How can a small helical protein grip a surface that mixes greasy side chains, acidic groups and exposed backbone? This site on a bacterial BrnT family toxin has all three, and any polar group buried there needs a partner to replace the water it loses.

Target: MNFEWDEAKNRANIKKHGVSCNEAATIFADKNILSLPDEEHSEAEERWVSVGISKTLKVLFVAHLSLTPQNGGTIRIFSARKAEPDEERDYAASAVTPENRTA

Starting minibinder: MPLEEVELNPEEMESLMQQAARRIRYFAHKGRLIVERYLSGEISDEEFKREMEELFEKMVRHLERLVRKYLREKLAQ

Folding the sequences together gives this model.
């Protein structure tokens, strides 16, 4: 799994949101990651948004290219921030947990 | 090569289905929120129908994009 980002955008993201792209990349190890196409930005290239738990136990919202790489591809990160409360609820609702299992 | 000719092994199929299931649960959650607003009187019958139709159409687009992306990445290997 490889990650890339523009360093100037990374520095701006840290200043604006307090989240580095390096930390954002760690959500892709979350087995319960929720990845959805970003329909508003899908004209020239397919963009995705992913919500997941970082290695520092924060729920992050990450904008990127590529779906989660099952074959060792590269994810390009554009921006990242802490998830809003409704986004955290969306993430929790999509995850498989003992409380969400039937029988 | 046409996408319909792509073959997936059992592990690949399971991985794709797990990703799809996460999307389906997400859309079910969004549908529940619309139903709750309707039952509370916050939205009208017409708004309820429109919001549910829009949600369903969005789900179809998202699932199609997920499947097509997965198959294209397999072909590129």
């Amino acid at each position: 799994m490889n990650f890339e980002w523009d360093e100037a955008k990374n520095r701006a993201n840290i200043k604006k949101h307090g989240v580095s792209c390096n930390e954002a990349a760690t959500i892709f190890a979350d087995k319960n990651i929720l990845s959805l196409p970003d329909e508003e930005h899908s004209e020239a290239e397919e963009r995705w948004v992913s919500v997941g738990i970082s290695k520092t136990l924060k729920v992050l919202f990450v904008a990127h290219l590529s779906l989660t790489p099952q074959n060792g591809g590269t994810i390009r990160i554009f921006s990242a921030r802490k998830a809003e409360p409704d986004e955290e609820r969306d993430y929790a609702a999509s995850a498989v947990t003992p409380e969400n299992r039937t029988a | 090569m046409p996408l319909e000719e792509v073959e997936l092994n059992p592990e690949e199929m399971e991985s794709l289905m797990q990703q799809a299931a996460r999307r389906i649960r997400y859309f079910a959650h969004k549908g529940r929120l619309i139903v709750e607003r309707y039952l509370s009187g916050e939205i009208s019958d017409e708004e309820f129908k429109r919001e549910m139709e829009e949600l369903f159409e969005k789900m179809v687009r998202h699932l199609e994009r997920l499947v097509r992306k997965y198959l294209r990445e397999k072909l590129a290997q």

The 77-residue binder meets the target with two helices. The first lies against target L34, S35, L36, D90 and S94, and the second against target P37, E39 and W48. All structures and binding changes here are computed predictions, not laboratory observations. Each variant is made from the best design so far, called the parent, and compared with it.

## H62Y

Problem: What happens when H62Y puts a larger ring on the second helix?

Solution: Predicted affinity increases, and the mutation is kept. Histidine rests against target P37 and E39, while tyrosine also reaches L36. Its broader ring may cover this partly nonpolar patch better.

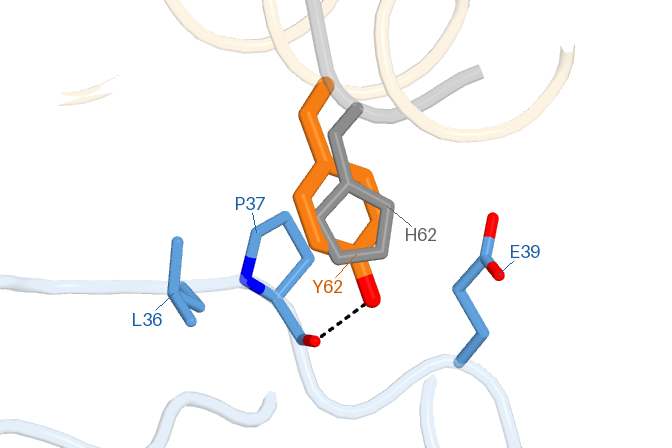
H62Y is shown with the old side chain in gray, the new one in orange, and target L36, P37 and E39 in blue. Each close-up shows one of several predicted models, with close polar atoms joined by dashes; the text goes by what most predictions agree on, which may be fewer bonds.

## R22Y

Problem: How does an aromatic ring fare on the first helix, with R22Y?

Solution: The variant is predicted to bind far more weakly and is dropped. Arginine hydrogen-bonds to the backbone of target K31 and I33 and touches N32. Tyrosine probably cannot replace its several donors, though the variant has no reliable pose to inspect.

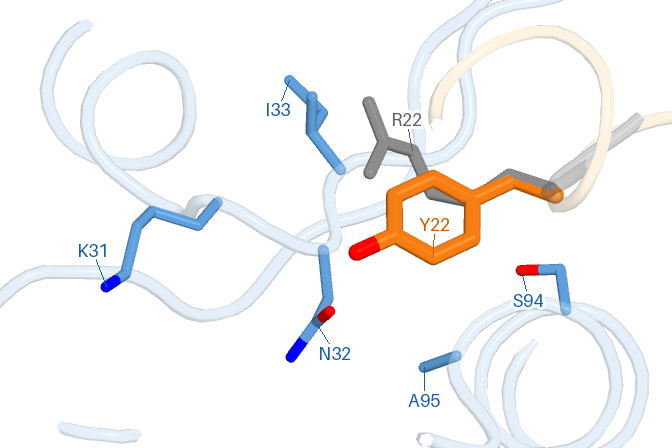
R22Y is overlaid on the parent's pose beside target K31, N32 and I33.

## K69A

Problem: What follows when K69A trims a side chain on the second helix?

Solution: Tighter binding is predicted, making this the new parent. Lysine lies against target W48, whereas alanine meets L67. Binder S15 gains a hydrogen bond to target Q70, and binder Y70 settles against target P69 and Q70. The smaller residue may let this target loop approach.

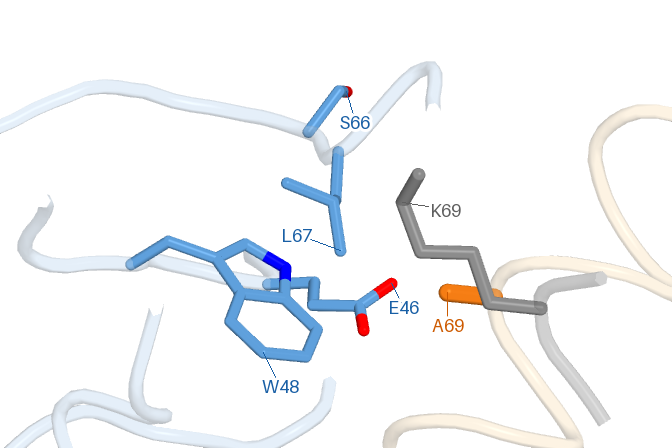
K69A appears with target E46, W48, S66 and L67.

## R25K

Problem: Does it matter if R25K exchanges one positive residue for another on the first helix?

Solution: The calculation strongly disfavors it, so arginine stays. Arginine hydrogen-bonds to the backbone of target S94 and touches S94 and V96. Lysine keeps only the S94 packing, and binder S15 and E73 lose target Q70. Hydrogen-bond geometry seems to matter more here than charge.

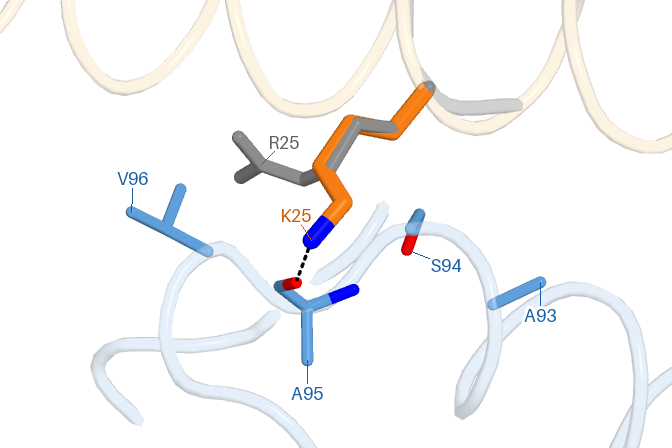
R25K is drawn beside target A93, S94, A95 and V96.

## R25N, H29Y and R32E

Problem: What do R25N, H29Y and R32E do together on the first helix?

Solution: This variant is expected to be a weaker binder and is set aside. Binder N25 keeps the bond to target S94 but loses V96. Binder Y29 gives up histidine's hydrogen bond to target D90 and leans on R89 and A93. Position 32 has no lasting contact either way. The lost D90 bond is a plausible cost, but no mutation is isolated.

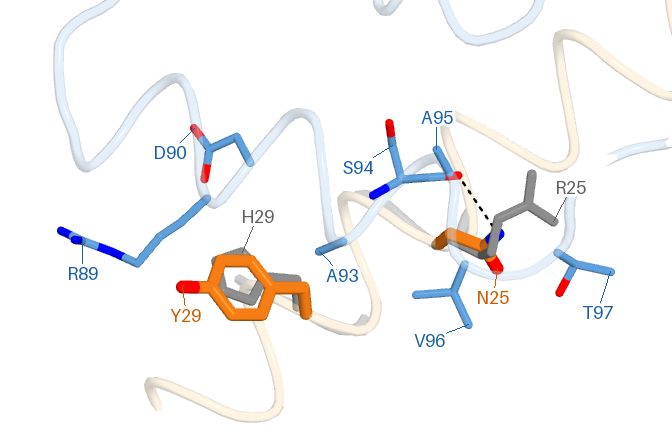
R25N and H29Y are shown with target R89, D90, A93, S94 and V96.

## H29F, Y62H and E73Q

Problem: How does the binder respond to H29F, Y62H and E73Q, spread across both helices?

Solution: Predicted affinity decreases sharply, and the parent stands. Phenylalanine cannot hydrogen-bond to target D90. Binder H62 bonds to target E39 but loses L36. Late in the second helix, E73 bonds to the backbone of target Q70, N71 and G72, whereas glutamine only rests on P69. Any of these losses could contribute.

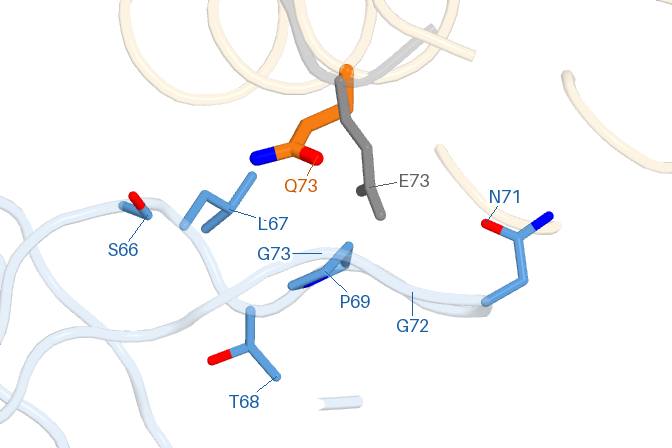
E73Q is pictured by the target loop, including T68, P69, N71 and G72.

## Y70L

Problem: What does Y70L, replacing a ring with a branched chain, do on the second helix?

Solution: Weaker binding is predicted, so tyrosine remains. Packing shifts from target P69 and Q70 to L67, and binder E73 loses its bonds to the backbone of target Q70 and N71. Despite contacts gained elsewhere, leucine appears to support this loop less well.

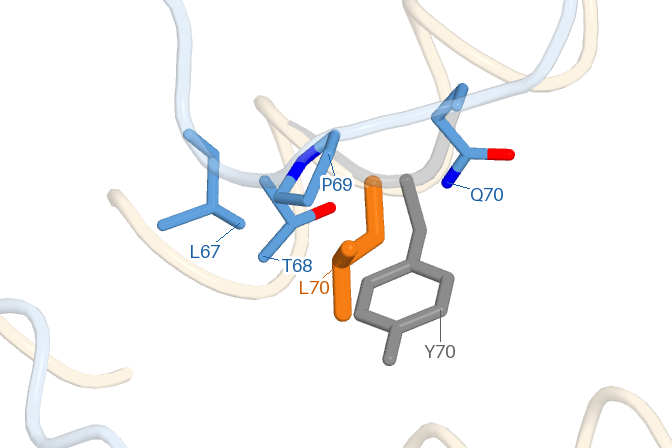
Y70L appears alongside target L67, T68, P69 and Q70.

## E12Q

Problem: What is the effect of E12Q, which removes a charge early in the first helix?

Solution: The variant is disfavored by the calculation and discarded. Glutamate only grazes target Q70, and glutamine has no stable contact. Binder S15 and Y70 also lose their hold on that loop, but the direct contacts do not explain why.

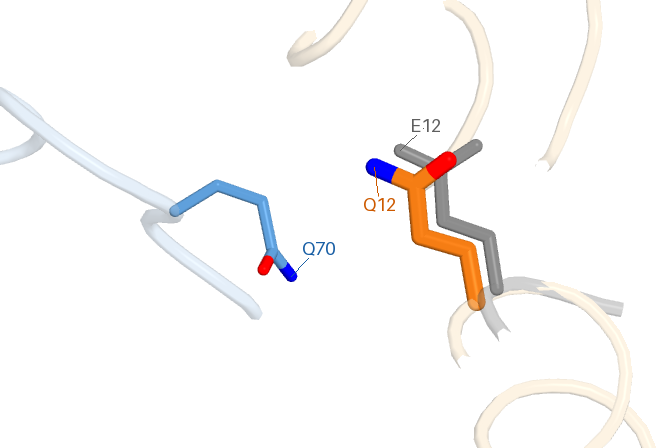
E12Q is shown with target Q70.

## R23I, H29F and Y62H

Problem: What results when R23I, on the first helix, joins H29F and Y62H?

Solution: The combination is predicted to bind more weakly and is not kept. Arginine's hydrogen bond to the backbone of target S35 gives way to glancing contact with S35 and L36. Binder F29 loses the bond to target D90, while H62 forms one to target E39. Their separate effects are unresolved.

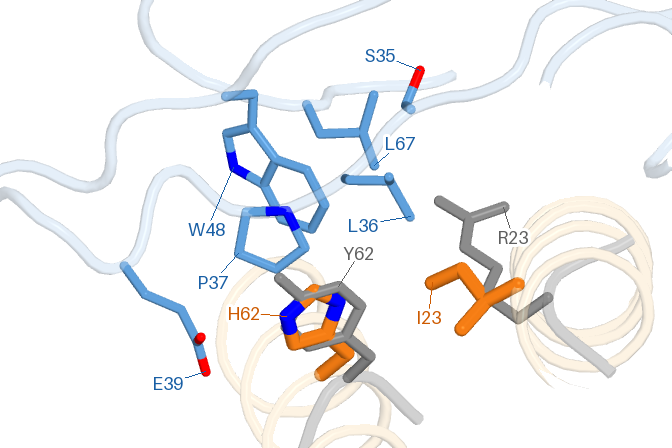
Y62H and R23I are drawn with target S35, L36, P37 and E39.

## Y26K

Problem: How does Y26K, placing a charge on the first helix, affect the design?

Solution: A much weaker binder is expected, and the parent is retained. Tyrosine lies across target L34, L36 and D90. Lysine could in principle pair with the aspartate, but probably covers the leucines poorly. The variant cannot be placed with confidence, so its contacts are unknown.

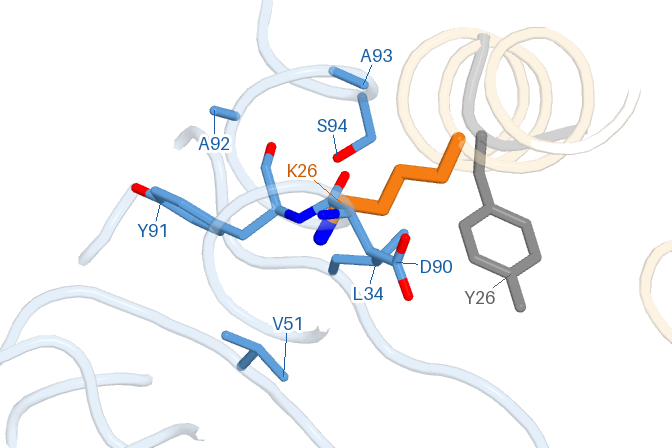
Y26K is superimposed on the parent's pose near target L34, V51 and D90.

## Y62H

Problem: What does Y62H do alone?

Solution: Predicted affinity falls steeply, so tyrosine stays. Histidine still touches target L36 and P37 and hydrogen-bonds to E39, so reaching L36 cannot fully explain tyrosine's advantage. Binder S15 loses target Q70 and binder A69 loses target L67, suggesting a change in how the whole binder sits.

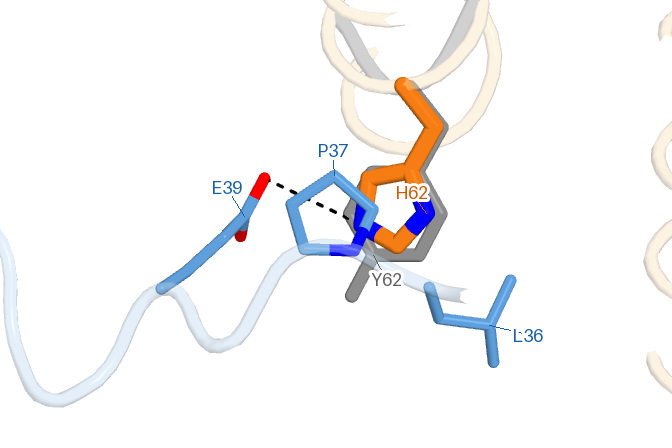
Y62H is pictured with target L36, P37 and E39.

## R25W, L66G and E73F

Problem: What comes of combining R25W, L66G and E73F?

Solution: The calculation heavily disfavors this variant, which is dropped. No dependable pose emerges. In the parent, R25 and E73 bond to target backbone, while L66 on the second helix brushes target W48 and L67. Bulky rings may disrupt those bonds, and glycine may loosen the helix.

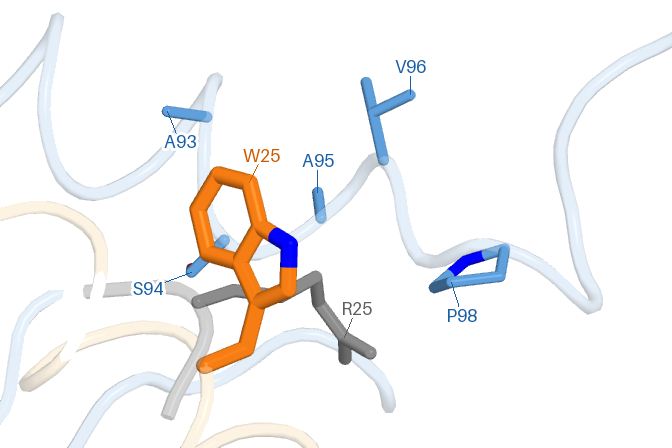
R25W appears near target A93, S94, A95 and V96.

## R23M, R25N and Y62D

Problem: How does the design fare with R23M, R25N and Y62D?

Solution: It is predicted to bind more tightly, and all three mutations carry forward. Binder M23 trades the bond to target S35 for nonpolar contact with L36. Binder N25 loses target V96 but bonds to the backbone of both S94 and A95. Binder D62 keeps target P37, loses L36 and sits near the like charge of E39. Gains on the first helix may outweigh that repulsion, but no single mutation can be credited.

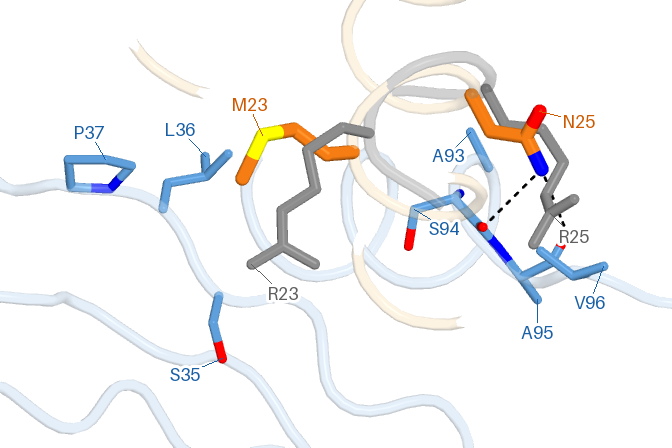
R25N and R23M are shown with target S35, L36, S94 and A95.

## H29Y, R32E and D62Y

Problem: What changes with H29Y, R32E and D62Y?

Solution: Predicted affinity is about the same, and the parent stays. Binder Y62 regains target L36 and removes the like charge beside E39. Binder Y29 adds contact with target R89 but loses the hydrogen bond to D90, while position 32 remains unengaged. A gain and a loss may cancel.

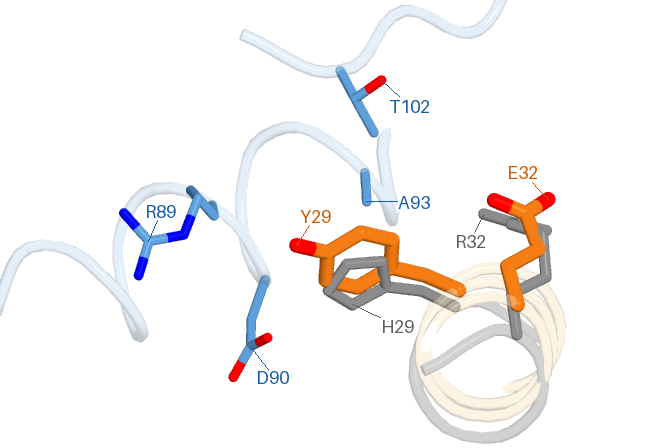
H29Y and R32E are drawn with target R89, D90 and A93.

## R32E

Problem: What does the charge reversal R32E do by itself?

Solution: The calculation has no clear preference, so arginine is retained. Neither side chain makes lasting contact with the target, which probably explains the indifference.

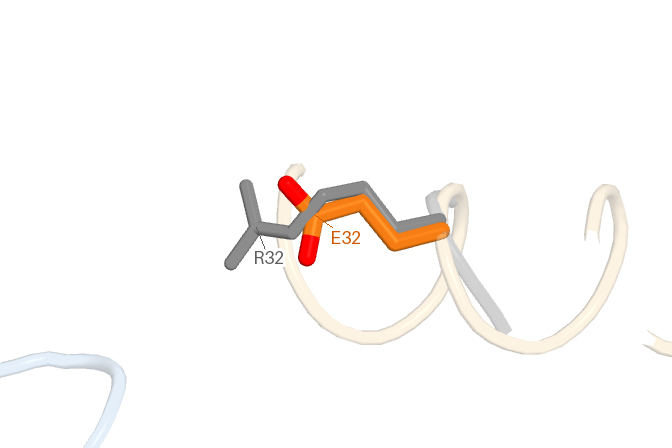
R32E is shown with no target residue near enough to draw.

## M23L, N25R and F27I

Problem: How do M23L, N25R and F27I act together on the first helix?

Solution: Much weaker binding is predicted, and none is kept. Leucine only skims target L36, where methionine packs. Arginine keeps the backbone bond to target S94 but loses A95. Position 27 has no persistent target contact, though it might affect the binder's own packing. The cause cannot be assigned to one mutation.

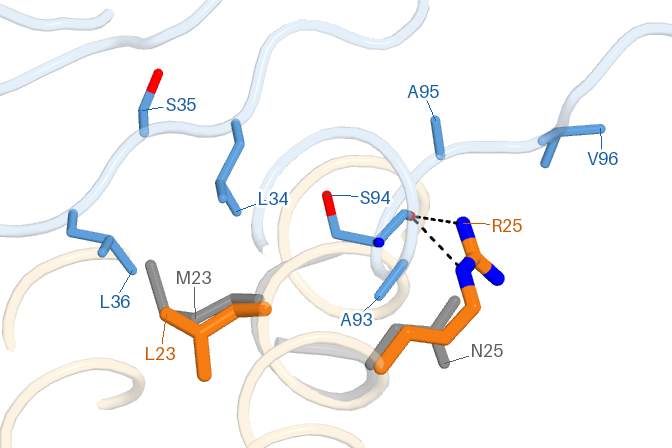
N25R and M23L appear with target L36, S94 and A95.

## What this target wants

The best design overall carries R23M, R25N, H62D and K69A. It has a confidently modelled interface and is expected to be a far stronger binder than the start.

Final sequence: MPLEEVELNPEEMESLMQQAARMINYFAHKGRLIVERYLSGEISDEEFKREMEELFEKMVRDLERLVRAYLREKLAQ

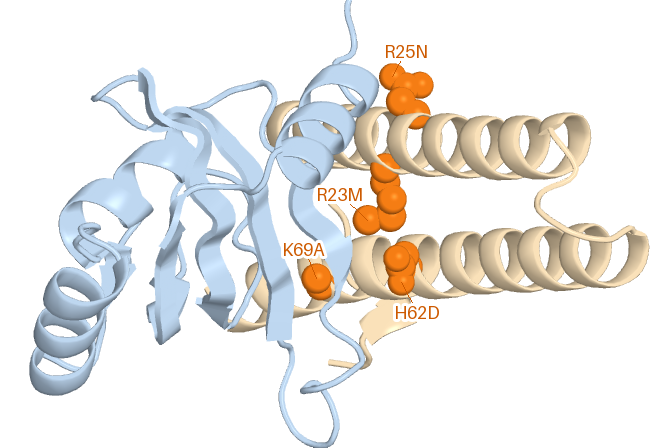
The final complex shows the target in pale blue and the binder in pale orange, with side chains that differ from the start as orange spheres.

On the first helix, the predictions favor hydrogen bonds to exposed backbone alongside nonpolar cover. Binder R22 bonds to target K31 and I33, and binder N25 to target S94 and A95. Aromatic Y26 covers target L34 and L36, with flexible M23 also on L36, although M23 and N25 are favored only as part of a group. Binder H29 and K30 offer polar partners to target D90, but neither is tested alone.

On the second helix, the predictions favor small alanine over lysine at 69, and tyrosine over leucine at 70, beside target P69. Binder E73 meets the same loop, and binder R61, never varied, pairs with target E39. Position 62, over target P37, does better with tyrosine than histidine and accommodates aspartate in combination.

The calculations argue against tyrosine at binder position 22, lysine at 25 or 26, and glutamine at 12, while position 32 accepts either charge.